# A nanobody against cytochrome c556

The binder covers a largely helical face of cytochrome c556 from Rhodobacterales, where glycines leave shallow patches between charged and hydrophobic side chains. All structures and binding effects described here are predicted by computer, not measured in a laboratory.

Target sequence: MRKLTILSAAVILSGGVALAQQDPLEAAVEARQSHMELQGMMVGVLGGMARGNMEYDAETAQAAADNLAALASMSHRFYWPEGTAAGEIEDSRALPAIWENPEEFQAHVDQLDEAAAGLVQVAGDGLEAMQAGLGPVGQACGSCHEDFRQSDN

Starting nanobody: QVQLQESGGGLVQAGGSLRLSCTASGRYFFFQIMGWFRQAPGKDREFVAAINMFTDKTDNAGSVKGRFTISRDNAKNTVYLQMNSLKPEDTAVYYCAAGWGPGTARESDYRYWGQGTQVTVSS

Co-folded model of the target and the binder:
């Protein structure tokens, strides 16, 4: 037991009192990417209904909108430490502009928050109402990615 | 990671037809509007045609109205531009574009762009 303790660099694969620590910068990148995946899932459900890929269901649309709004309202305080841009952390797609223009980045975060709040008010009121509320959500996502996310090409 | 890939460009004689395709790929995405713009050498990029992905309403520039038809295939995340009665002045690089907005003709509403496909119409 003691040979598996926190005090040794000889920490072995088996569990024990010693805990392996993830690099805090890598953890922040993983956390923000997980947050974006959850938002993307909610957007995907809503977009699928809006484009006719899935049948509209008011209860499903409302639930996805509520989740998106909850996610969009969360503080980004912990997600964007310096040193986590693309090229600094292997899996990061974040452009340096996020740290160079933090007020502009925050404005895009606020834009999505506002759009999601509006969508909550209409998502369950029928397909046309949900479609109208979803447009601004798409605009907010697209503009932020254009300004602050590394292109795949 | 959203990407737009055009295909179907090429060389055609005046009076002929071509069909352009644009496929959107990526996870957890949707577009409200998708369309085509073109840029001839030495000219500004101009709107050609677009479709509202929510309502299926289409819009065409006056110069191609009656000759070009835009359509979509939801199962493949693909839009098509059927170009009939082609003229030498249709020669350009054609760009697929996608975005969000209340109308379809405003270029600034298209946030995602393909790399373009060349269409050449010879006399």
């Amino acid at each position: 037991m003691r040979k598996l303790t926190i005090l040794s660099a000889a920490v072995i694969l088996s569990g024990g009192v010693a805990l392996a620590q993830q690099d805090p910068l890598e953890a922040a990148v993983e956390a923000r990417q997980s947050h974006m995946e959850l938002q993307g899932m909610m957007v995907g459900v809503l977009g699928g209904m809006a484009r006719g890929n899935m049948e509209y269901d008011a209860e499903t649309a409302q639930a996805a909108a509520d989740n998106l709004a909850a996610l969009a309202s969360m503080s980004h305080r912990f997600y964007w430490p310096e040193g986590t841009a693309a090229g600094e952390i292997e899996d990061s797609r974040a452009l340096p502009a996020i740290w160079e223009n933090p007020e502009e980045f925050q404005a895009h975060v606020d834009q999505l928050d506002e759009a999601a709040a509006g969508l909550v008010q209409v998502a369950g009121d029928g397909l046309e109402a949900m479609q109208a509320g979803l447009g601004p959500v798409g605009q907010a996502c697209g503009s932020c990615h254009e300004d602050f996310r590394q292109s795949d090409n | 990671q959203v990407q737009l890939q055009e295909s179907g460009g090429g060389l055609v004689q005046a009076g002929g037809s071509l069909r352009l395709s644009c496929t959107a790929s990526g996870r957890y995405f949707f577009f409200q509007i998708m369309g085509w713009f073109r840029q001839a050498p030495g000219k500004d990029r101009e709107f050609v045609a677009a479709i509202n992905m929510f309502t299926d309403k289409t819009d065409n520039a006056g110069s191609v109205k009656g000759r070009f038809t835009i359509s979509r295939d939801n199962a493949k995340n693909t839009v098509y531009l059927q170009m009939n009665s082609l003229k030498p002045e249709d020669t350009a690089v054609y760009y697929c574009a996608a975005g969000w907005g209340p109308g379809t003709a405003r270029e600034s509403d298209y946030r995602y762009w393909g790399q373009g496909t060349q269409v050449t119409v010879s006399s």

Residues are numbered sequentially along each chain, not by an antibody scheme. Mutations are always in the binder, and each design is built from, and compared with, the best design so far.

## The CDR1 loop and its neighbors

Tyr28 rests on the target's Gly40 and Met41, while Arg111 in CDR3 touches its Ser143 and forms a salt bridge with its Glu146. Would arginine in place of Tyr28, with tryptophan in place of Arg111, change binding?

Result: Yes, predicted binding is far weaker, and no reliable pose emerges. Losing either the ring or the salt bridge could be responsible.

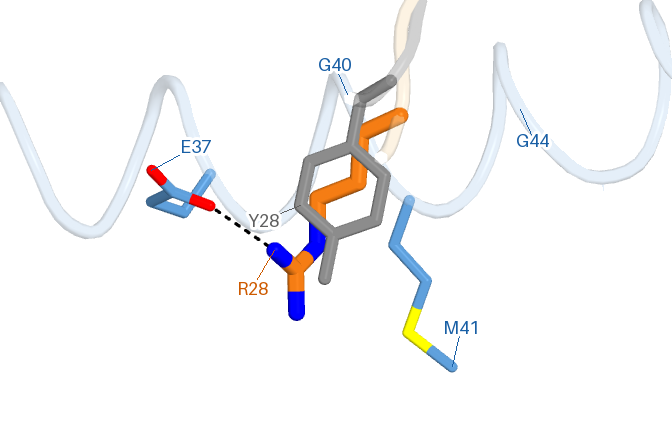
Arginine in place of Tyr28 near the target's Glu37, Gly40 and Met41, with the old side chain gray, the new one orange and target residues blue. Throughout, dashed lines are the polar contacts of just the one model drawn; the description keeps to bonds found in a majority of the models.

Phe54 in CDR2 lies against the target's Ala50, Arg51 and Gln131, with a backbone hydrogen bond to the last. Does leucine in place of Phe54, with tryptophan in place of Tyr28, improve affinity?

Result: No, predicted affinity drops sharply and the pose is uncertain. Tryptophan may be too bulky, or leucine may cover too little surface.

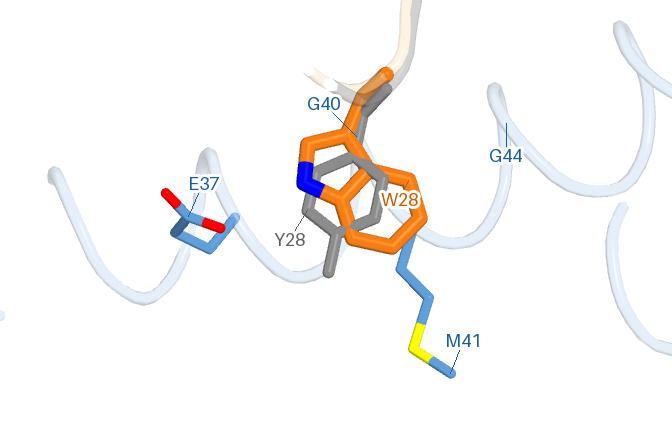
Tryptophan in place of Tyr28, overlaid on the earlier pose near the target's Glu37, Gly40 and Met41.

Is phenylalanine in place of Tyr28, on its own, likely to harm binding?

Result: Yes, it is predicted to be harmful, and the binder cannot be placed with confidence. Only a hydroxyl is removed, so that group seems useful in this version of the loop.

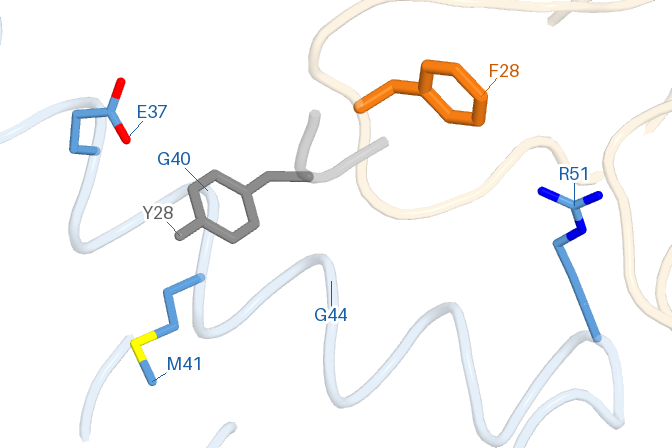
Phenylalanine in place of Tyr28, overlaid on the earlier pose near the target's Glu37, Gly40 and Met41.

Phe30 sits against the target's Val43, Gly47, Leu134 and Gly138, and Phe31 grazes its Arg51. Is tyrosine in place of Phe30, with glutamate in place of Phe31, an upgrade?

Result: Yes, it is a predicted upgrade and becomes the best design so far. Tyr30 lies along the target's Gly44, Gly47, Gly48 and Arg51, and Glu31 makes a backbone hydrogen bond with Arg51, whose charge it may also complement. The binder's Trp100 gains the target's Leu134 and Gly135 but leaves Gly142. Neither mutation can be credited alone.

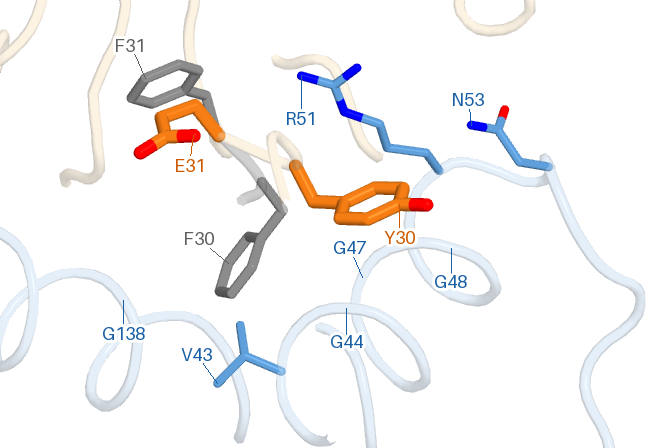
Tyrosine in place of Phe30 and glutamate in place of Phe31, near the target's Val43, Gly47 and Arg51.

Tyr28 now also hydrogen-bonds to the target's Glu37, and Tyr30 covers the glycines beside its Arg51. Does phenylalanine in place of Tyr28, with serine in place of Tyr30, enhance binding?

Result: Yes, predicted binding is enhanced, and both mutations carry forward. Phe28 keeps its packing without the hydrogen bond, and Ser30 touches the target's Val43 and Gly47. Because Phe28 fared worse earlier, the gain may come from serine letting the loop settle, though the surrounding sequence has also changed.

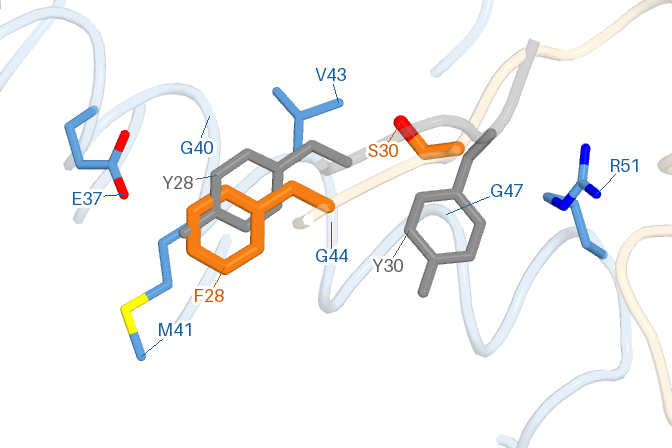
Phenylalanine in place of Tyr28 and serine in place of Tyr30, near the target's Glu37, Met41, Val43 and Gly47.

Phe29 leans on the target's Arg51, which also shares Glu31's backbone hydrogen bond. Would tryptophan in place of both Phe29 and Glu31 alter binding?

Result: Yes, it is expected to be much weaker, with no dependable pose. Two large rings may crowd Arg51, and a nearby negative charge is lost.

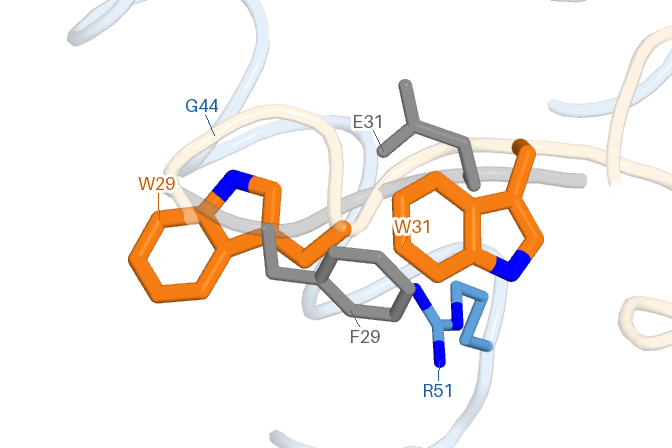
Tryptophan in place of Phe29 and Glu31, near the target's Gly44 and Arg51.

Does isoleucine in place of Phe29, the ring against the target's Arg51, improve affinity?

Result: Yes, predicted affinity improves, making this the best design so far. Ile29 only brushes the target's Gly44, Gly47, Gly48 and Arg51, and Ser30 loses its contact with Gly47. The contacts do not explain the gain; a compact hydrophobic residue may simply suit the loop.

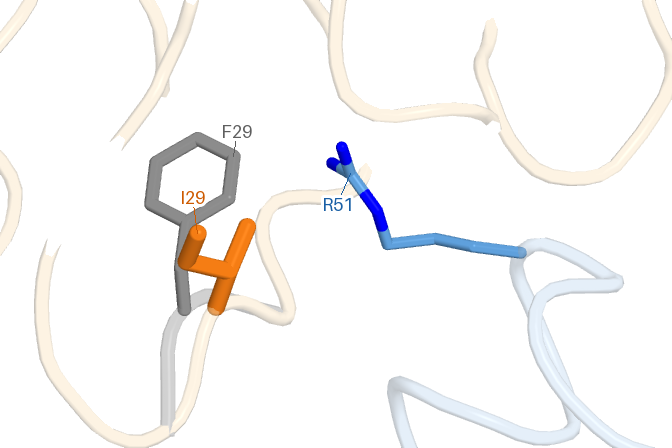
Isoleucine in place of Phe29, beside the target's Arg51.

## Across the three binding loops

Met53 rests on the target's Arg51, and Trp100 spreads over its Leu134, Gly135, Gly138 and Gln139. Is proline in place of Met53, with tyrosine in place of Trp100, likely to be harmful?

Result: Yes, the predicted harm is large, and the pose is unresolved. Proline may distort CDR2, or tyrosine may cover the helix less fully.

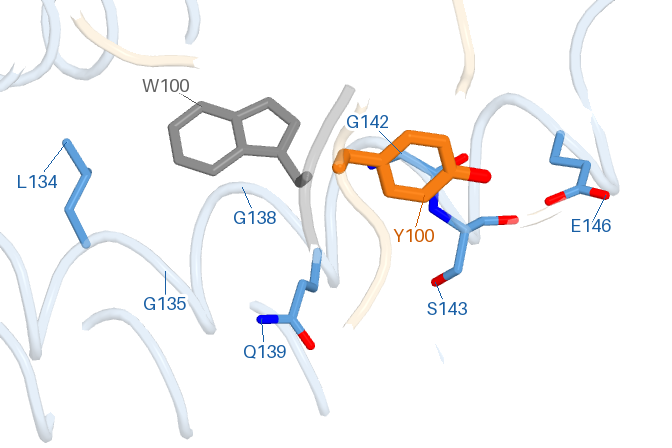
Tyrosine in place of Trp100, overlaid on the earlier pose near the target's Leu134, Gly138 and Gln139.

Ser30 touches the target's Val43, while Glu107 makes no lasting contact. Is phenylalanine in place of Ser30, with valine in place of Glu107, an upgrade?

Result: No, it is a steep predicted downgrade. Phe30 reaches the target's Val43, Gly44 and Gly47, and Ile29 gains a backbone hydrogen bond with its Arg51, while Val107 stays off the interface. Added contact does not explain a loss; the ring may strain CDR1, or valine may unsettle CDR3.

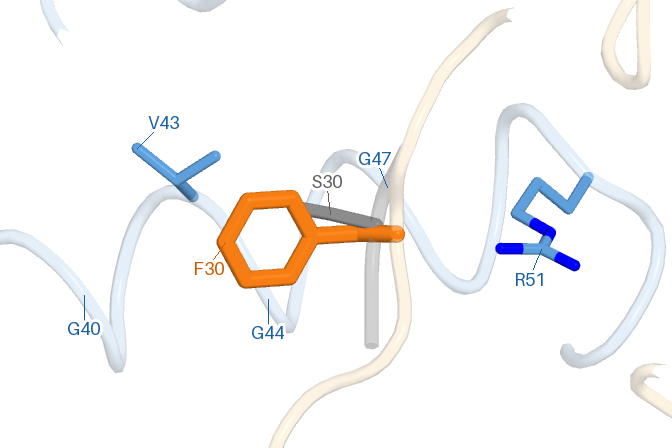
Phenylalanine in place of Ser30, near the target's Val43, Gly44 and Gly47.

Arg27 forms a salt bridge with the target's Glu37, and Trp100 covers the patch around its Gly138. Does tryptophan in place of Arg27, with aspartate in place of Trp100, enhance binding?

Result: No, computed binding is greatly reduced, without a trustworthy pose. Breaking the charge pair and putting an acid on a largely nonpolar patch are both plausible causes.

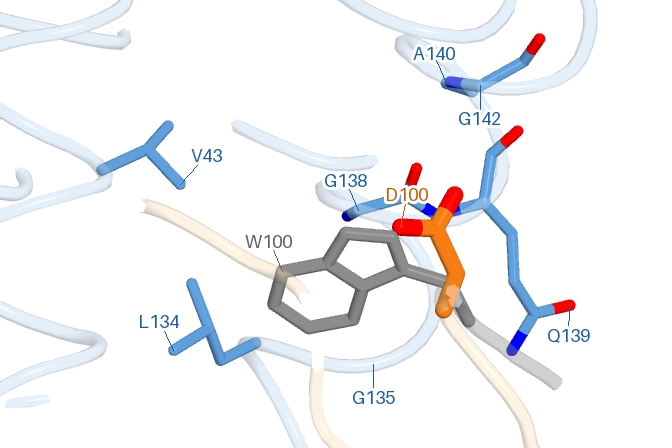
Aspartate in place of Trp100, overlaid on the earlier pose near the target's Leu134, Gly138 and Gln139.

Ser30 meets the target's Val43, and Phe54 now touches its Leu134 as well as Ala50, Arg51 and Gln131. Would tyrosine in place of Ser30, with glycine in place of Phe54, change binding?

Result: Yes, modelled binding is far weaker, and no convincing pose is found. Glycine probably leaves the ring's site empty, though Tyr30 may contribute too.

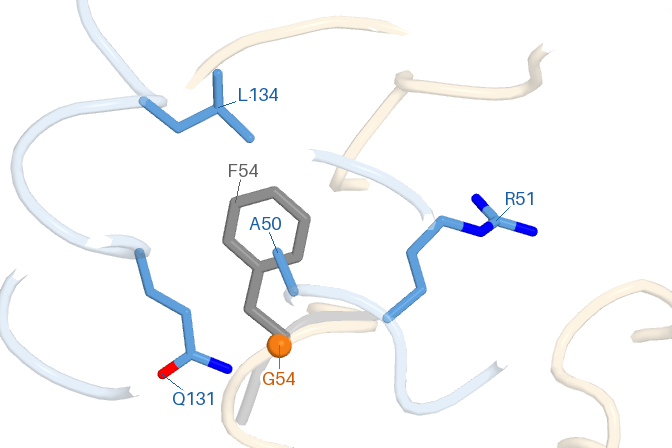
Glycine in place of Phe54, overlaid on the earlier pose near the target's Ala50, Arg51, Gln131 and Leu134.

Phe28 lies on the target's Gly40 and Met41. Arg111 now touches its His145 and sits near its Arg149, another positive charge. Does tyrosine in place of Phe28, with serine in place of Arg111, improve affinity?

Result: Yes, predicted affinity rises, and this becomes the best design so far. Tyr28 restores the hydrogen bond to the target's Glu37, Ser111 just skims its Gly142, and Trp100 gains its Val43. The recovered bond, relief of charge repulsion, or both may help.

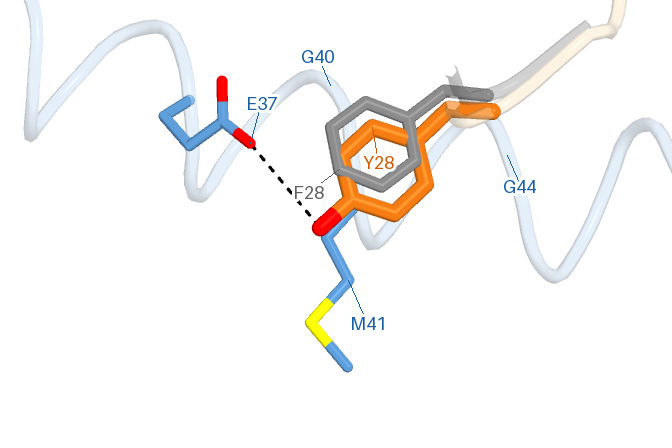
Tyrosine in place of Phe28, near the target's Glu37, Gly40 and Met41.

## Around the target's Arg51

Ile29 lightly touches the target's Arg51 and nearby glycines, while Phe54 reaches from its Ala50 to its Leu134. Is glutamine in place of Ile29, with tyrosine in place of Phe54, likely to be harmful?

Result: Yes, predicted binding weakens. Gln29 hydrogen-bonds to the target's Arg51, and Glu31 forms a salt bridge with it. However, Tyr54 lacks the Leu134 contact and the backbone bond to Gln131, and both Ser30 and Trp100 leave the target's Val43. The polar gains apparently fail to repay these losses.

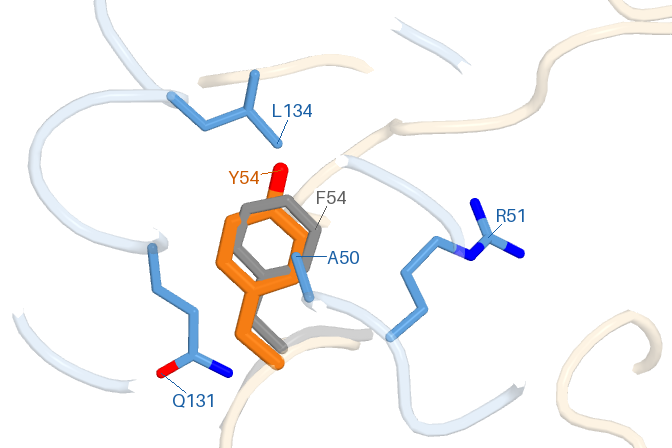
Tyrosine in place of Phe54, near the target's Ala50, Arg51, Gln131 and Leu134.

Glu31 meets the target's Arg51 through a backbone hydrogen bond, and Met53 through packing. Is phenylalanine in place of Glu31, with leucine in place of Met53, an upgrade?

Result: No, it is a large predicted downgrade. Leu53 still packs against Arg51, but Phe31 hardly reaches it, and Trp100 loses the target's Leu134. The missing hydrogen bond and charge may matter, although leucine could share the blame.

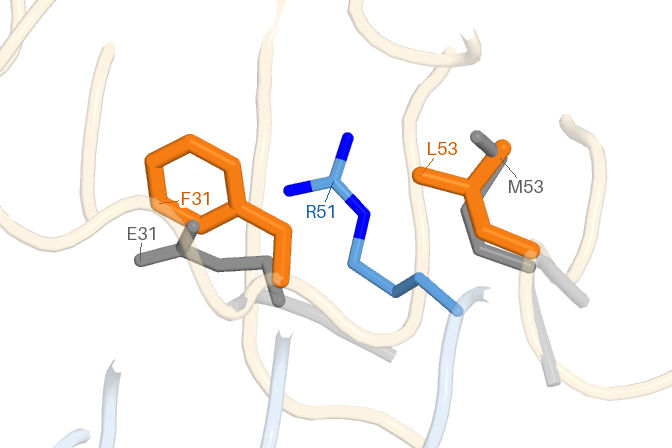
Phenylalanine in place of Glu31 and leucine in place of Met53, beside the target's Arg51.

Ile29 and Glu31 both border the target's Arg51. Does aspartate in place of Ile29, with phenylalanine in place of Glu31, enhance binding?

Result: No, predicted binding falls steeply, and the pose becomes unreliable. An acid at position 29 apparently cannot stand in for Glu31, and it may itself disturb the loop.

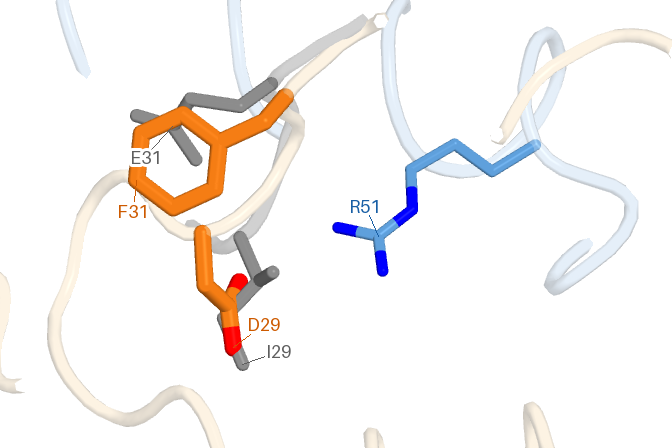
Aspartate in place of Ile29 and phenylalanine in place of Glu31, beside the target's Arg51.

## CDR1 and the edge of CDR3

Ser30 contacts the target's Val43, and Pro102 grazes its Gln139. Would tyrosine in place of Ser30, with serine in place of Pro102, change binding?

Result: Yes, it is predicted to be much weaker. Tyr30 again covers the target's Gly44, Gly47, Gly48 and Arg51, while Ser102 makes no steady contact. In the binder's framework, Arg72 loses its hydrogen bond to the target's Arg51 and Asn77 its bond to Asn53, as Asn74 bonds to both. The ring may shift the binder, or losing proline may loosen CDR3.

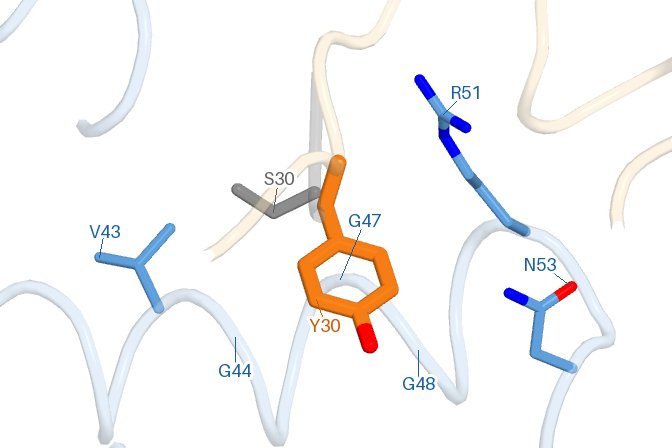
Tyrosine in place of Ser30, near the target's Gly44, Gly47, Gly48 and Arg51.

Glu107 has no persistent contact with the target. Does proline in place of Glu107 improve affinity?

Result: No, predicted affinity is steady, so the mutation is not kept. Pro107 also stays clear of the target, which probably explains the indifference.

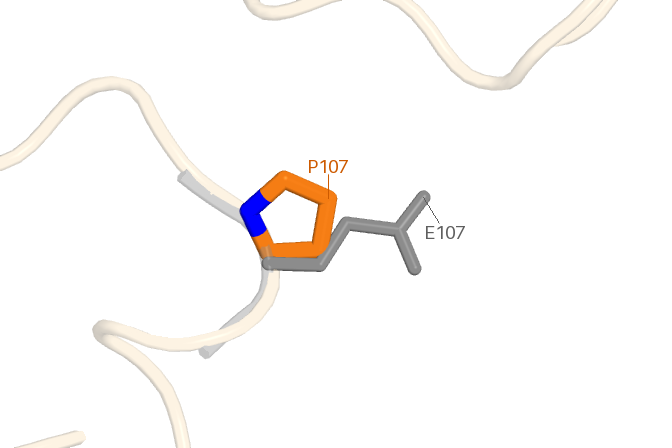
Proline in place of Glu107, with no target residue close enough to show.

## What this target wants from a binder

The best design overall has isoleucine in place of Phe29, serine in place of Phe30, glutamate in place of Phe31 and serine in place of Arg111. It is predicted to bind far better than the starting nanobody, with a confidently modelled interface.

Final sequence: QVQLQESGGGLVQAGGSLRLSCTASGRYISEQIMGWFRQAPGKDREFVAAINMFTDKTDNAGSVKGRFTISRDNAKNTVYLQMNSLKPEDTAVYYCAAGWGPGTARESDYSYWGQGTQVTVSS

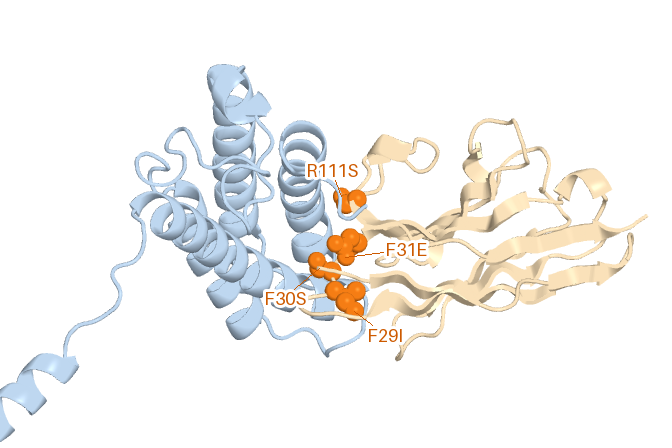
The final complex, with the target pale blue, the binder pale orange and side chains that differ from the start as orange spheres.

The predictions favor three aromatic anchors on the binder. Tyr28 covers the target's Gly40 and Met41 and hydrogen-bonds to its Glu37, which also pairs with the binder's Arg27. Phe54 spans the target's Ala50, Arg51, Gln131 and Leu134, and Trp100 covers its Val43, Leu134, Gly138 and Gln139.

Between these anchors, they favor a less bulky CDR1: compact, hydrophobic isoleucine at 29, small serine at 30 and acidic glutamate at 31. The target's Arg51 is the hub, held by the binder's Glu31, Met53 and the framework residues Arg72 and Asn77. At binder position 111, a small neutral residue avoids the target's positive Arg149.

The predictions disfavor returning rings to positions 29 through 31, or replacing Phe54 or Trp100, although most of that evidence comes from paired mutations. On this surface, extra contacts alone do not ensure better predicted binding.